Redesigning a Three-Helix Minibinder Against a Chemotaxis Signalling Domain

Our target was a signalling domain-containing protein of the methyl-accepting chemotaxis protein (MCP) family, from the bacterium Jannaschia helgolandensis. Proteins of this family help bacteria steer by chemical cues. The sequence we worked with, which may be one domain of the whole protein, was this: MRQKETWQNDPIVRVEKHLYPLIPGLLRHSISAKAAGADLIRAVQKAASALRAAQHRYLDPIDIKLTPDTRSKFDDMANLLDRIAAALRDPAGLEATNFLDVEYLCGAFTDHVESTLDALRADFLNEVLARQERAKMLSTIAAKEVTSISRQIYFISINASVEAARAGDAGRGFAVIGEQIRGLSQDAAAALKRMSGSGARLQ

The binder was a minibinder of 78 residues, and it began as follows: MSIRELILRAFMRILRRRLRREFLRPFIRSSEEIDVREVDERVDEKEESIEEQIEKELKDADVEEIVDDLEEFQDPFA

Computed backbone of the complex, before any changes:
Amino acid sequence: MRQKETWQNDPIVRVEKHLYPLIPGLLRHSISAKAAGADLIRAVQKAASALRAAQHRYLDPIDIKLTPDTRSKFDDMANLLDRIAAALRDPAGLEATNFLDVEYLCGAFTDHVESTLDALRADFLNEVLARQERAKMLSTIAAKEVTSISRQIYFISINASVEAARAGDAGRGFAVIGEQIRGLSQDAAAALKRMSGSGARLQ
Amino acid sequence: MSIRELILRAFMRILRRRLRREFLRPFIRSSEEIDVREVDERVDEKEESIEEQIEKELKDADVEEIVDDLEEFQDPFA
């Protein structure tokens, strides 16, 4: 399996790549008590931009629409990241970033990151489950249609056998043919339940 | 709670989400039916095993070493 399919078609990984690195990056800033480097500030700003663009950039290509709750959490997280970036750039230095202590970063900030990602994870998983259920439902409808046709054939064969029995010896071949048709109808119904792809989904 | 404990708790929370993603990924990619409860049970089992190993491996690590490990863990495509 190519690496491209693993991460490019997974919007959760795309957003995680922007958010998770911020936790150790901000922790290092807090612990070192040094002014934030340009790379950290740029990463925070890029994450905010990615969250705001996520629907069109990451979700639209796979036809998944974020719920209003998830969009709200993305917006709230992006606004928080903008405030953090502003604090990191503030000329007042360490006083402007006092709120970015280890307790906050490992607590409420991590909670915000995980809550934002959990909302996305739920939207993604719910859509995947809905697509699987629709595929299963379509397979079931097709199977029922074939089963209905098979029942019609089965009743035709029974009626042919009855008419053959009324015709006596001249109709004995029709009775055999009627039984053969009935067997094929039953075999067709059974084969539909076992058909490749459809049989596994119908279970 | 110590600084060390706060960082390790954050580490474990992130680890759990990554494990869940890895266990769900094959089903999402193959369009196979997903048993979410079975996935979560497997995540719980693996997380418990990894937590024991992390506590052992990081018993003597200082705070900077733990932050370095967290940063390295966060890059899923490093």

Nothing here was made or tested at the bench: the structures and the binding effects alike are computed predictions.

The site was a largely helical surface. Greasy target residues, among them Pro24, Leu27, Val102, Cys106, Phe124 and Val128, lay close to charged ones: the acids Glu16, Asp111, Glu114 and Asp118, and the bases Arg28 and Arg121. The starting binder met it mainly with helix 1, whose Ile3, Leu6 and Ile7 covered Val102 while its arginines faced the acids. Helix 3 lay over Pro24 and Arg28. Each candidate below was built on the running best of its moment.

Trial 1. The first candidate carried E33H/I34S/E71L. According to the prediction, the E33H/I34S/E71L variant bound the target worse than the running best, so the starting design stood. Binder Glu33, in the loop after helix 1, had only grazed target Lys136; Ile34 had rested on Leu129; Glu71, on helix 3, had touched Pro24 and paired with Arg28. The variant could not be placed reliably, so its new contacts are unknown. Losing the charge partner of Arg28 may have hurt, but the three substitutions were never separated.

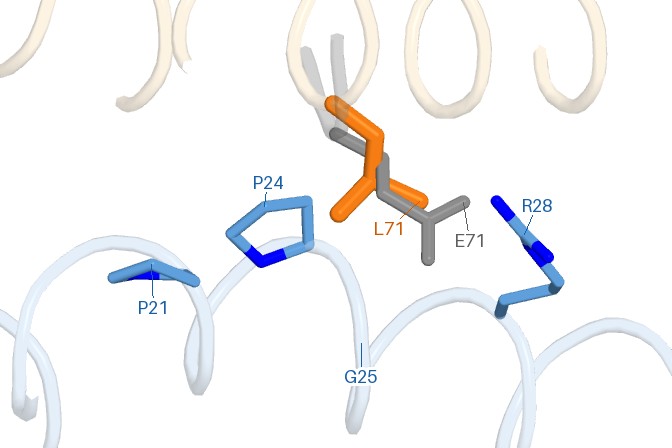
E71L in close-up, with the old side chain gray, the new one orange and target residues Pro21, Pro24, Gly25 and Arg28 blue. Dashes in these pictures mark polar contacts in a single prediction; the description keeps to bonds found in a majority of the models.

Trial 2. Next came R13N, in helix 1. For R13N, predicted binding to the target was lower, and the starting design was kept. Binder Arg13 had formed a salt bridge with target Asp111. Asparagine is shorter and carries no charge, so the likeliest reason is the loss of that ionic pair. The variant's own placement was too uncertain to show what Asn13 did instead.

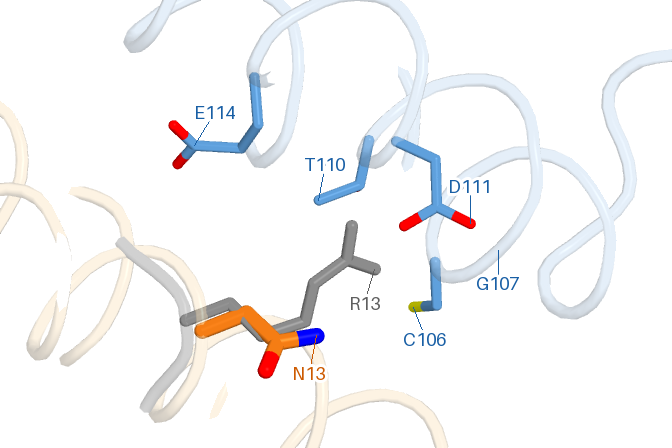
R13N in close-up, with target residues Cys106, Gly107, Thr110, Asp111 and Glu114.

Trial 3. The third candidate moved to helix 3 with D68V. D68V: a worse binder, by the prediction, and again the start stood. Binder Asp68 had been paired with target Arg28. Valine cannot answer a positive charge, which probably explains the drop, although this variant also lacked a trustworthy pose.

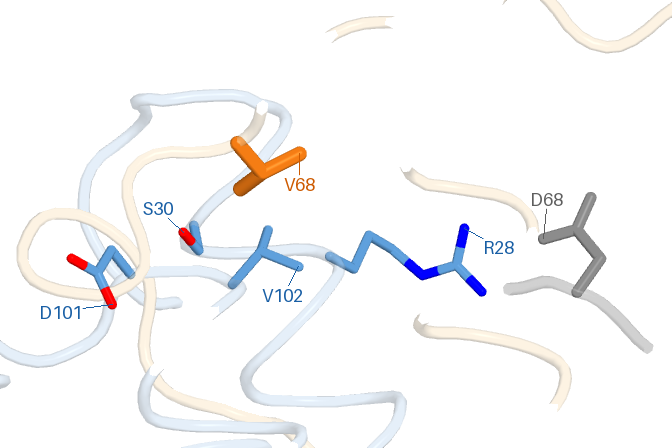
D68V in close-up, the variant laid onto the earlier design's pose, with target residues Arg28, Ser30, Asp101 and Val102.

Trial 4. S31Q followed, in the loop after helix 1. S31Q yielded a binder that, compared to the running best, was predicted to grip the target just as firmly; it was not carried forward. Binder Ser31 had only brushed target Gln132, and Gln31 did little more, grazing Gln132 and Leu202 in a somewhat shifted pose. One polar side chain had replaced another at the margin, so a flat result seems reasonable.

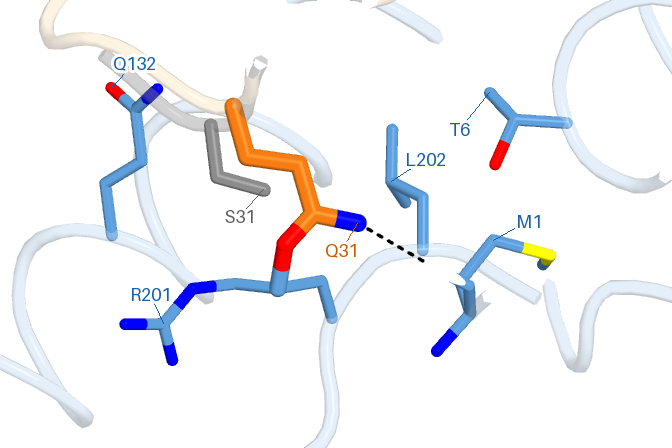
S31Q in close-up, with target residues Met1, Thr6, Gln132, Arg201 and Leu202.

Trial 5. The substitution here was Q74I, near the end of helix 3. Assuming the binder acquired Q74I, the complex with the target was predicted to be more stable, and this candidate became the running best. Binder Gln74 had lain against target Tyr20 and Pro24; Ile74 touched both and added Pro21. A greasy side chain probably suits that aromatic and proline-rich patch better than a polar amide. The pose also shifted, and binder Arg13 now lay against Asp111.

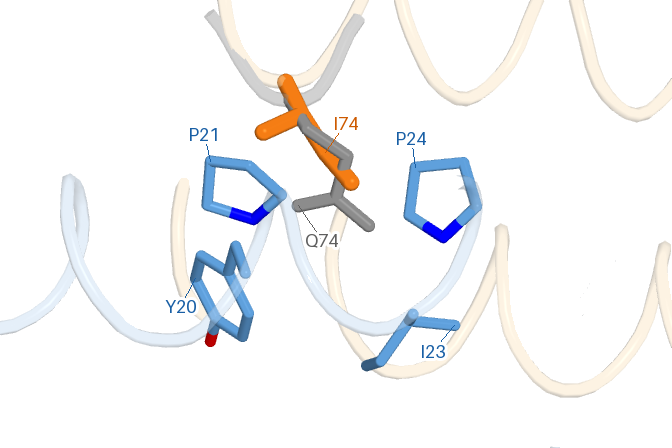
Q74I in close-up, with target residues Tyr20, Pro21, Ile23 and Pro24.

Trial 6. With Ile74 in place, the loop was revisited with E33Q. Status of E33Q: predicted affinity diminished versus the running best, which was retained. Binder Glu33 had sat at the edge of target Lys136, whereas Gln33 grazed Gln132. Giving up a negative charge near a lysine may account for it. Farther off, binder Arg13 turned from Asp111 toward Glu114, so the loop was not the only thing that changed.

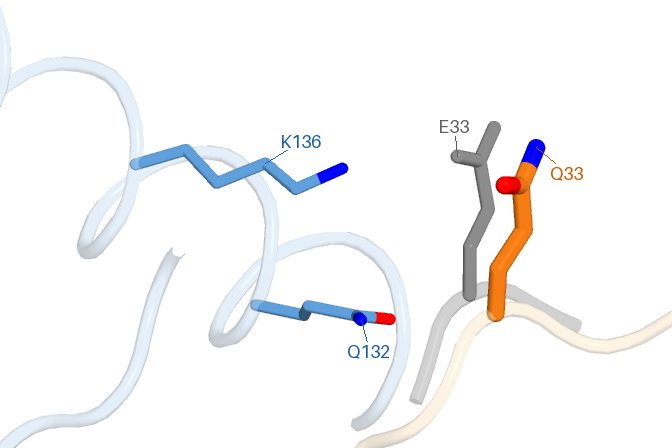
E33Q in close-up, with target residues Gln132 and Lys136.

Trial 7. This candidate combined E32I/L70F/F77H. According to the prediction, the E32I/L70F/F77H variant bound the target far better than the running best, and all three substitutions were carried forward. Binder Glu32, in the loop, had scarcely met Gln132. Ile32 nestled against target Thr147 and Leu192, and its backbone hydrogen-bonded to Gln132. On helix 3, Leu70 had touched Pro24, while Phe70 reached Ile23 and Leu27. Residue 77 had no steady contact before or after. The pose shifted too, bringing binder Ile54 onto Ile177 and Asp69 onto Phe174. Added greasy contact probably helped, but the credit cannot be divided.

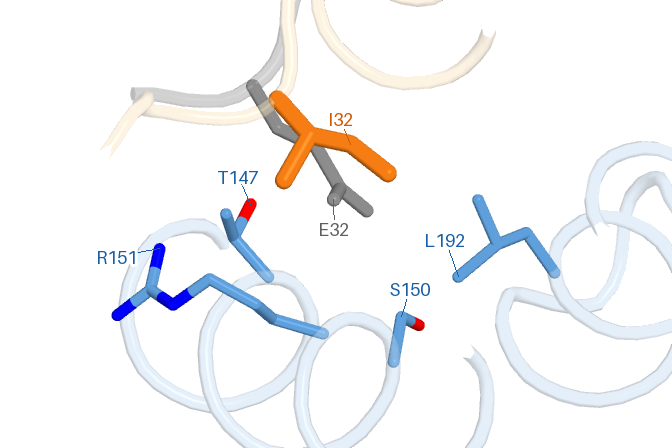
E32I in close-up, the old binder laid onto the new pose, with target residues Thr147, Ser150, Arg151 and Leu192.

Trial 8. The next substitution, I50L, lay in helix 2. For I50L, predicted binding to the target was steady, and the running best was left as it was. Binder Ile50 had rested on target Ile177, and so did Leu50. These side chains are equally greasy and alike in size, which fits the result. A few new contacts elsewhere, including binder Phe70 on Phe174, brought no predicted gain.

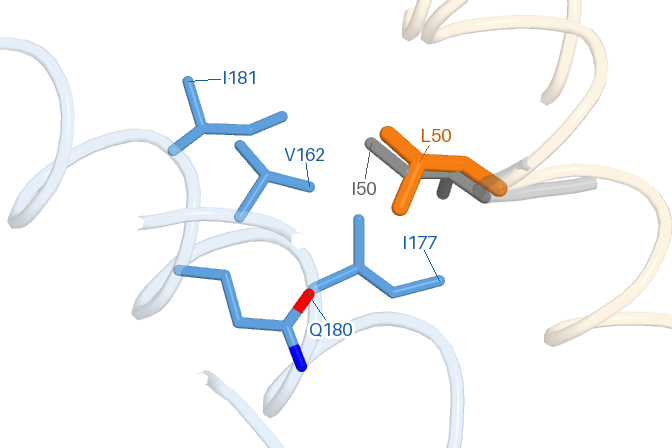
I50L in close-up, with target residues Val162, Ile177, Gln180 and Ile181.

Trial 9. Three substitutions came together here: F11Y/R21K/K46P. F11Y/R21K/K46P: a much worse binder, according to the prediction, and none was kept. Binder Phe11 had covered target Phe174, but Tyr11 held nothing steadily. Lys46, in helix 2, had touched Val162 and hydrogen-bonded to the backbone of Asn159; Pro46 lost both. Lys21 still paired with Glu16. Proline tends to disturb helices, so K46P is a natural suspect, though an unproven one within a triple.

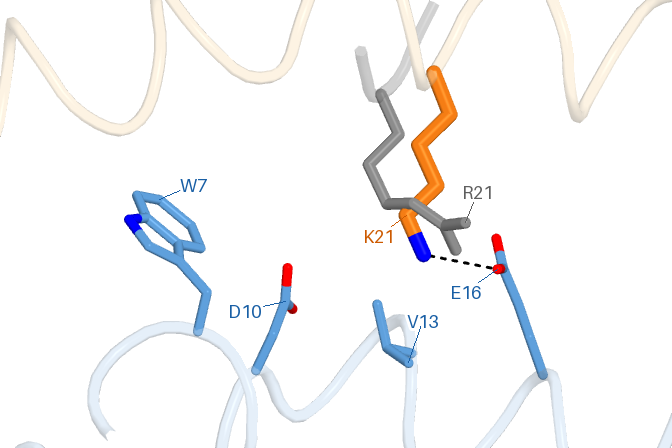
R21K in close-up, with target residues Trp7, Asp10, Val13 and Glu16.

Trial 10. R20Y was tried next, on helix 1. R20Y yielded a binder that, compared to the running best, was predicted to grip the target less firmly, so it was dropped. Binder Arg20 had only skimmed target Leu125, and Tyr20 found no steady contact. The pose moved, and two contacts far from the substitution disappeared: binder Ile54 on Ile177 and Asp69 on Phe174. The local contacts do not explain why the change mattered.

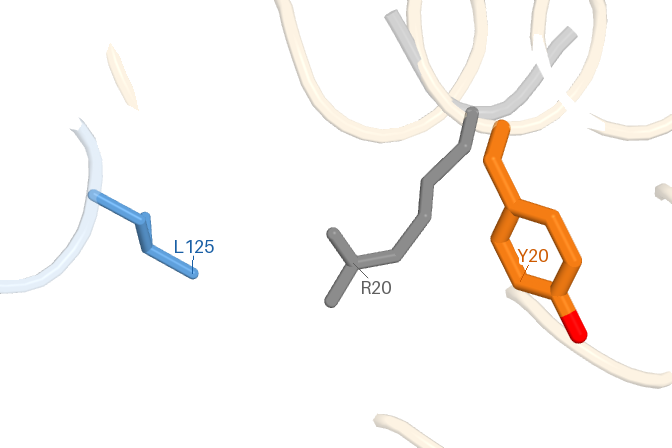
R20Y in close-up, with target residue Leu125.

Trial 11. One helix turn earlier came R17A. Assuming the binder acquired R17A, the complex with the target was predicted to be more stable, and Ala17 joined the running best. Binder Arg17 had paired with target Glu114 and Asp118, but it also lay close to the like-charged Arg121. Ala17 merely grazed its neighbors. Relief from that repulsion may have outweighed the lost salt bridges. Elsewhere, binder Phe11 now touched Leu27 and Ile28 touched Trp7.

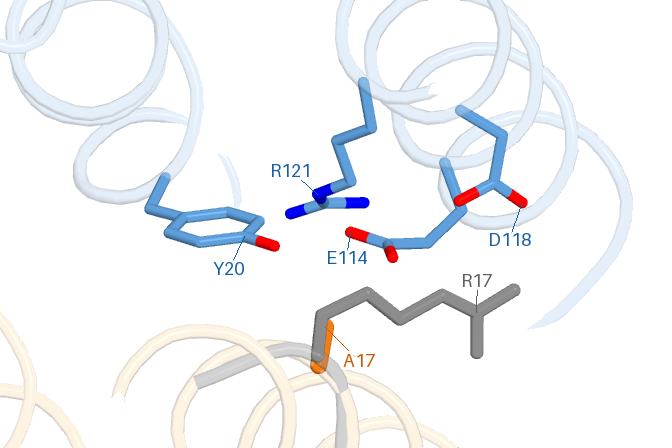
R17A in close-up, with target residues Tyr20, Glu114, Asp118 and Arg121.

Trial 12. On that background, R21Q was introduced. Status of R21Q: predicted affinity strongly diminished versus the running best, which stayed. Binder Arg21 had lain against target Val13 and paired with Glu16; Gln21 turned to Arg121 instead. The lost charge pair is the probable reason. The pose shifted as well, and binder Leu8 and Phe11 both came away from Phe174.

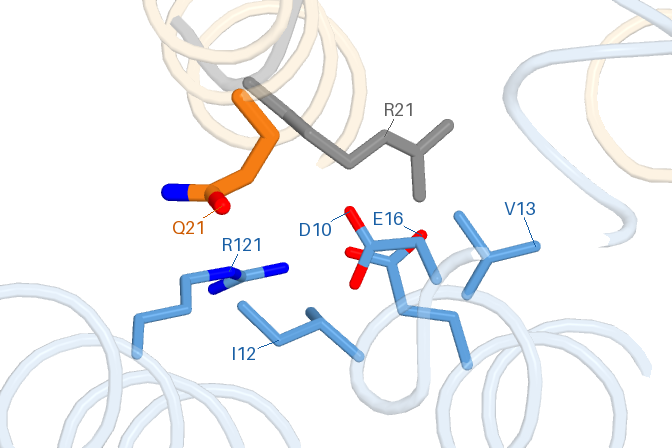
R21Q in close-up, with target residues Asp10, Ile12, Val13, Glu16 and Arg121.

Trial 13. The following candidate was A17R/I28L/I34V, which put arginine back at position 17. According to the prediction, the A17R/I28L/I34V variant bound the target far worse than the running best, and Ala17, Ile28 and Ile34 remained. Binder Arg17 recovered its salt bridges, and also its closeness to target Arg121. Leu28 gave up Trp7 for Leu125, while Val34 merely grazed Leu129 and lost a backbone hydrogen bond to Gln132. The return of like charges fits the decline, but the other two substitutions may share the blame.

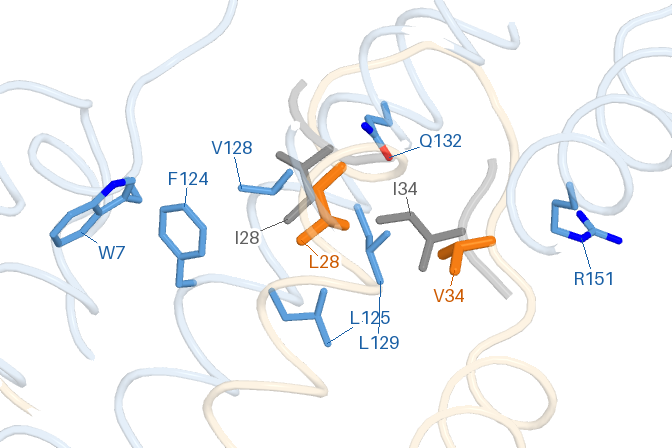
I28L and I34V in close-up, with target residues Trp7, Phe124, Leu125, Val128, Leu129, Gln132 and Arg151.

Trial 14. E33Q then returned on the newer background. For E33Q, predicted binding to the target was steady this time, and Glu33 was kept. Binder Glu33 had formed a salt bridge with target Lys136. Gln33 gave that up, but its backbone hydrogen-bonded to Arg151, and binder Glu38 now touched Arg151 too. These new contacts may have made up for the lost charge pair.

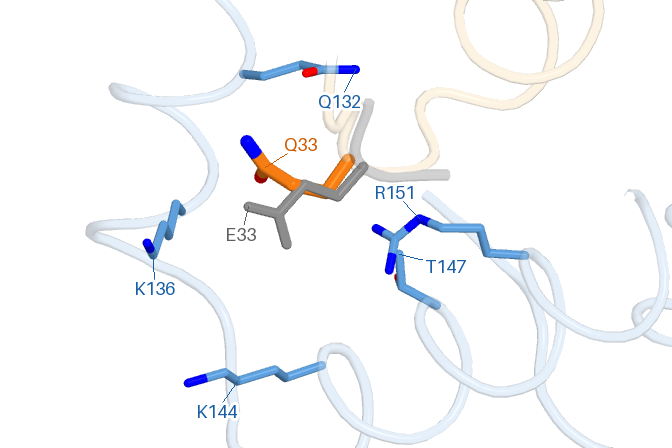
E33Q in close-up, with target residues Gln132, Lys136, Lys144, Thr147 and Arg151.

Trial 15. R20Y was also repeated. R20Y: a far worse binder, by the prediction, and Arg20 stayed. As before, the arginine had only skimmed target Leu125 and the tyrosine held nothing steadily. The pose shifted, and binder Leu8 and Phe11 lost Phe174. That loss accompanies the decline, but the contacts at position 20 still do not say what set it off.

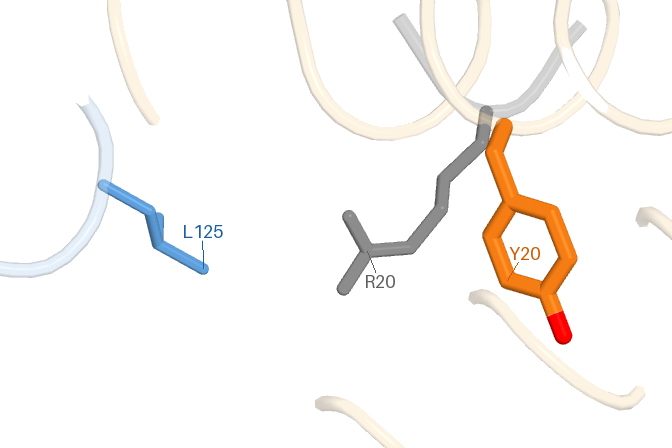
R20Y in close-up on the newer background, with target residue Leu125.

Trial 16. Position 21 was then given a greasy side chain, R21I. R21I yielded a binder that, compared to the running best, was predicted to grip the target less firmly, and Arg21 was retained. Ile21 touched target Trp7 and Arg121, but the salt bridge to Glu16 was gone. Greasy contact apparently did not repay the lost charge pair. Binder Phe27 also lost its hold on Arg151 and Phe155.

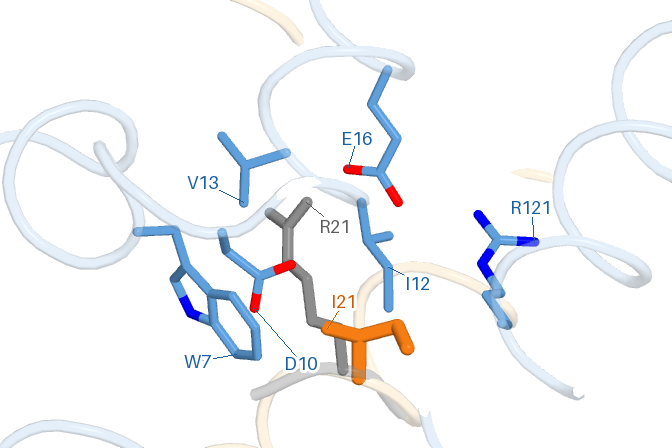
R21I in close-up, with target residues Trp7, Asp10, Ile12, Val13, Glu16 and Arg121.

Trial 17. The neighboring residue was changed by E22Q. Assuming the binder acquired E22Q, the complex with the target was predicted to be far less stable, and Glu22 stayed. Binder Glu22 had touched target Ile181 and hydrogen-bonded to Ser185; Gln22 kept neither. Glutamine is close in size and can still form hydrogen bonds, so the missing negative charge may matter. The contacts, however, do not show why, and the whole pose shifted.

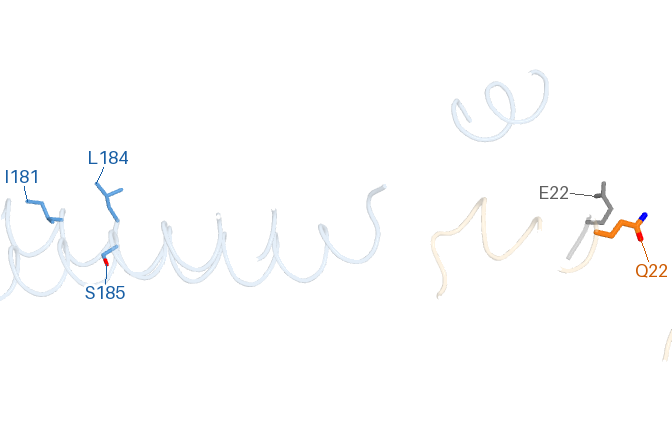
E22Q in close-up, with target residues Ile181, Leu184 and Ser185.

The overall best was therefore the design reached with R17A, which also carried Q74I and E32I/L70F/F77H. It was predicted to bind far better than the starting design, with a confidently modelled interface. Its sequence was: MSIRELILRAFMRILRARLRREFLRPFIRSSIEIDVREVDERVDEKEESIEEQIEKELKDADVEEIVDDFEEFIDPHA

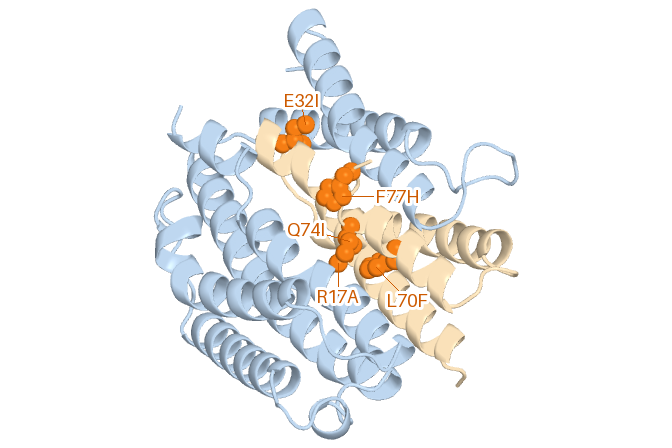
The whole final complex, with the target pale blue, the binder pale orange and the side chains that differ from the start shown as orange spheres.

What, then, did this target seem to want from a binder? The predictions favored charge where the target offered an opposite charge. On helix 1, that meant arginine at position 13 for Asp111 and at position 21 for Glu16. At 21, neither glutamine nor isoleucine sufficed; lysine was tried only within a losing triple, so it remains unjudged. On helix 3, aspartate at 68 suited Arg28, and glutamate at 71 probably did too, though its replacement never stood alone. Glutamate was also favored at 22, beside Ile181 and Ser185.

They favored greasy side chains where the surface was greasy. Isoleucine at 74 suited Tyr20, Pro21 and Pro24. At position 50, isoleucine and leucine served equally well against Ile177. Isoleucine at 32 and phenylalanine at 70 belonged to a large predicted gain, but they arrived together with a histidine at 77 that touched nothing steadily, so their separate worth is open.

Near Arg121, the predictions favored a small side chain at 17 over arginine, even at the cost of two salt bridges. Opposite charges nearby do not guarantee a gain when a like charge is close too.

Some positions were forgiving, or depended on their surroundings. Serine and glutamine were equivalent at 31. Glutamine at 33 was costly on one background and harmless on a later one. Tyrosine at 20 was unfavorable twice, for reasons the contacts do not reveal.

The advice, then, is to keep the charged partners of Asp111, Glu16 and Arg28, fill the greasy patches, and avoid crowding Arg121 with positive charge. Proline at 46, tyrosine at 11, and changes at 28 and 34 appeared only in losing combinations; they call for caution, not a verdict.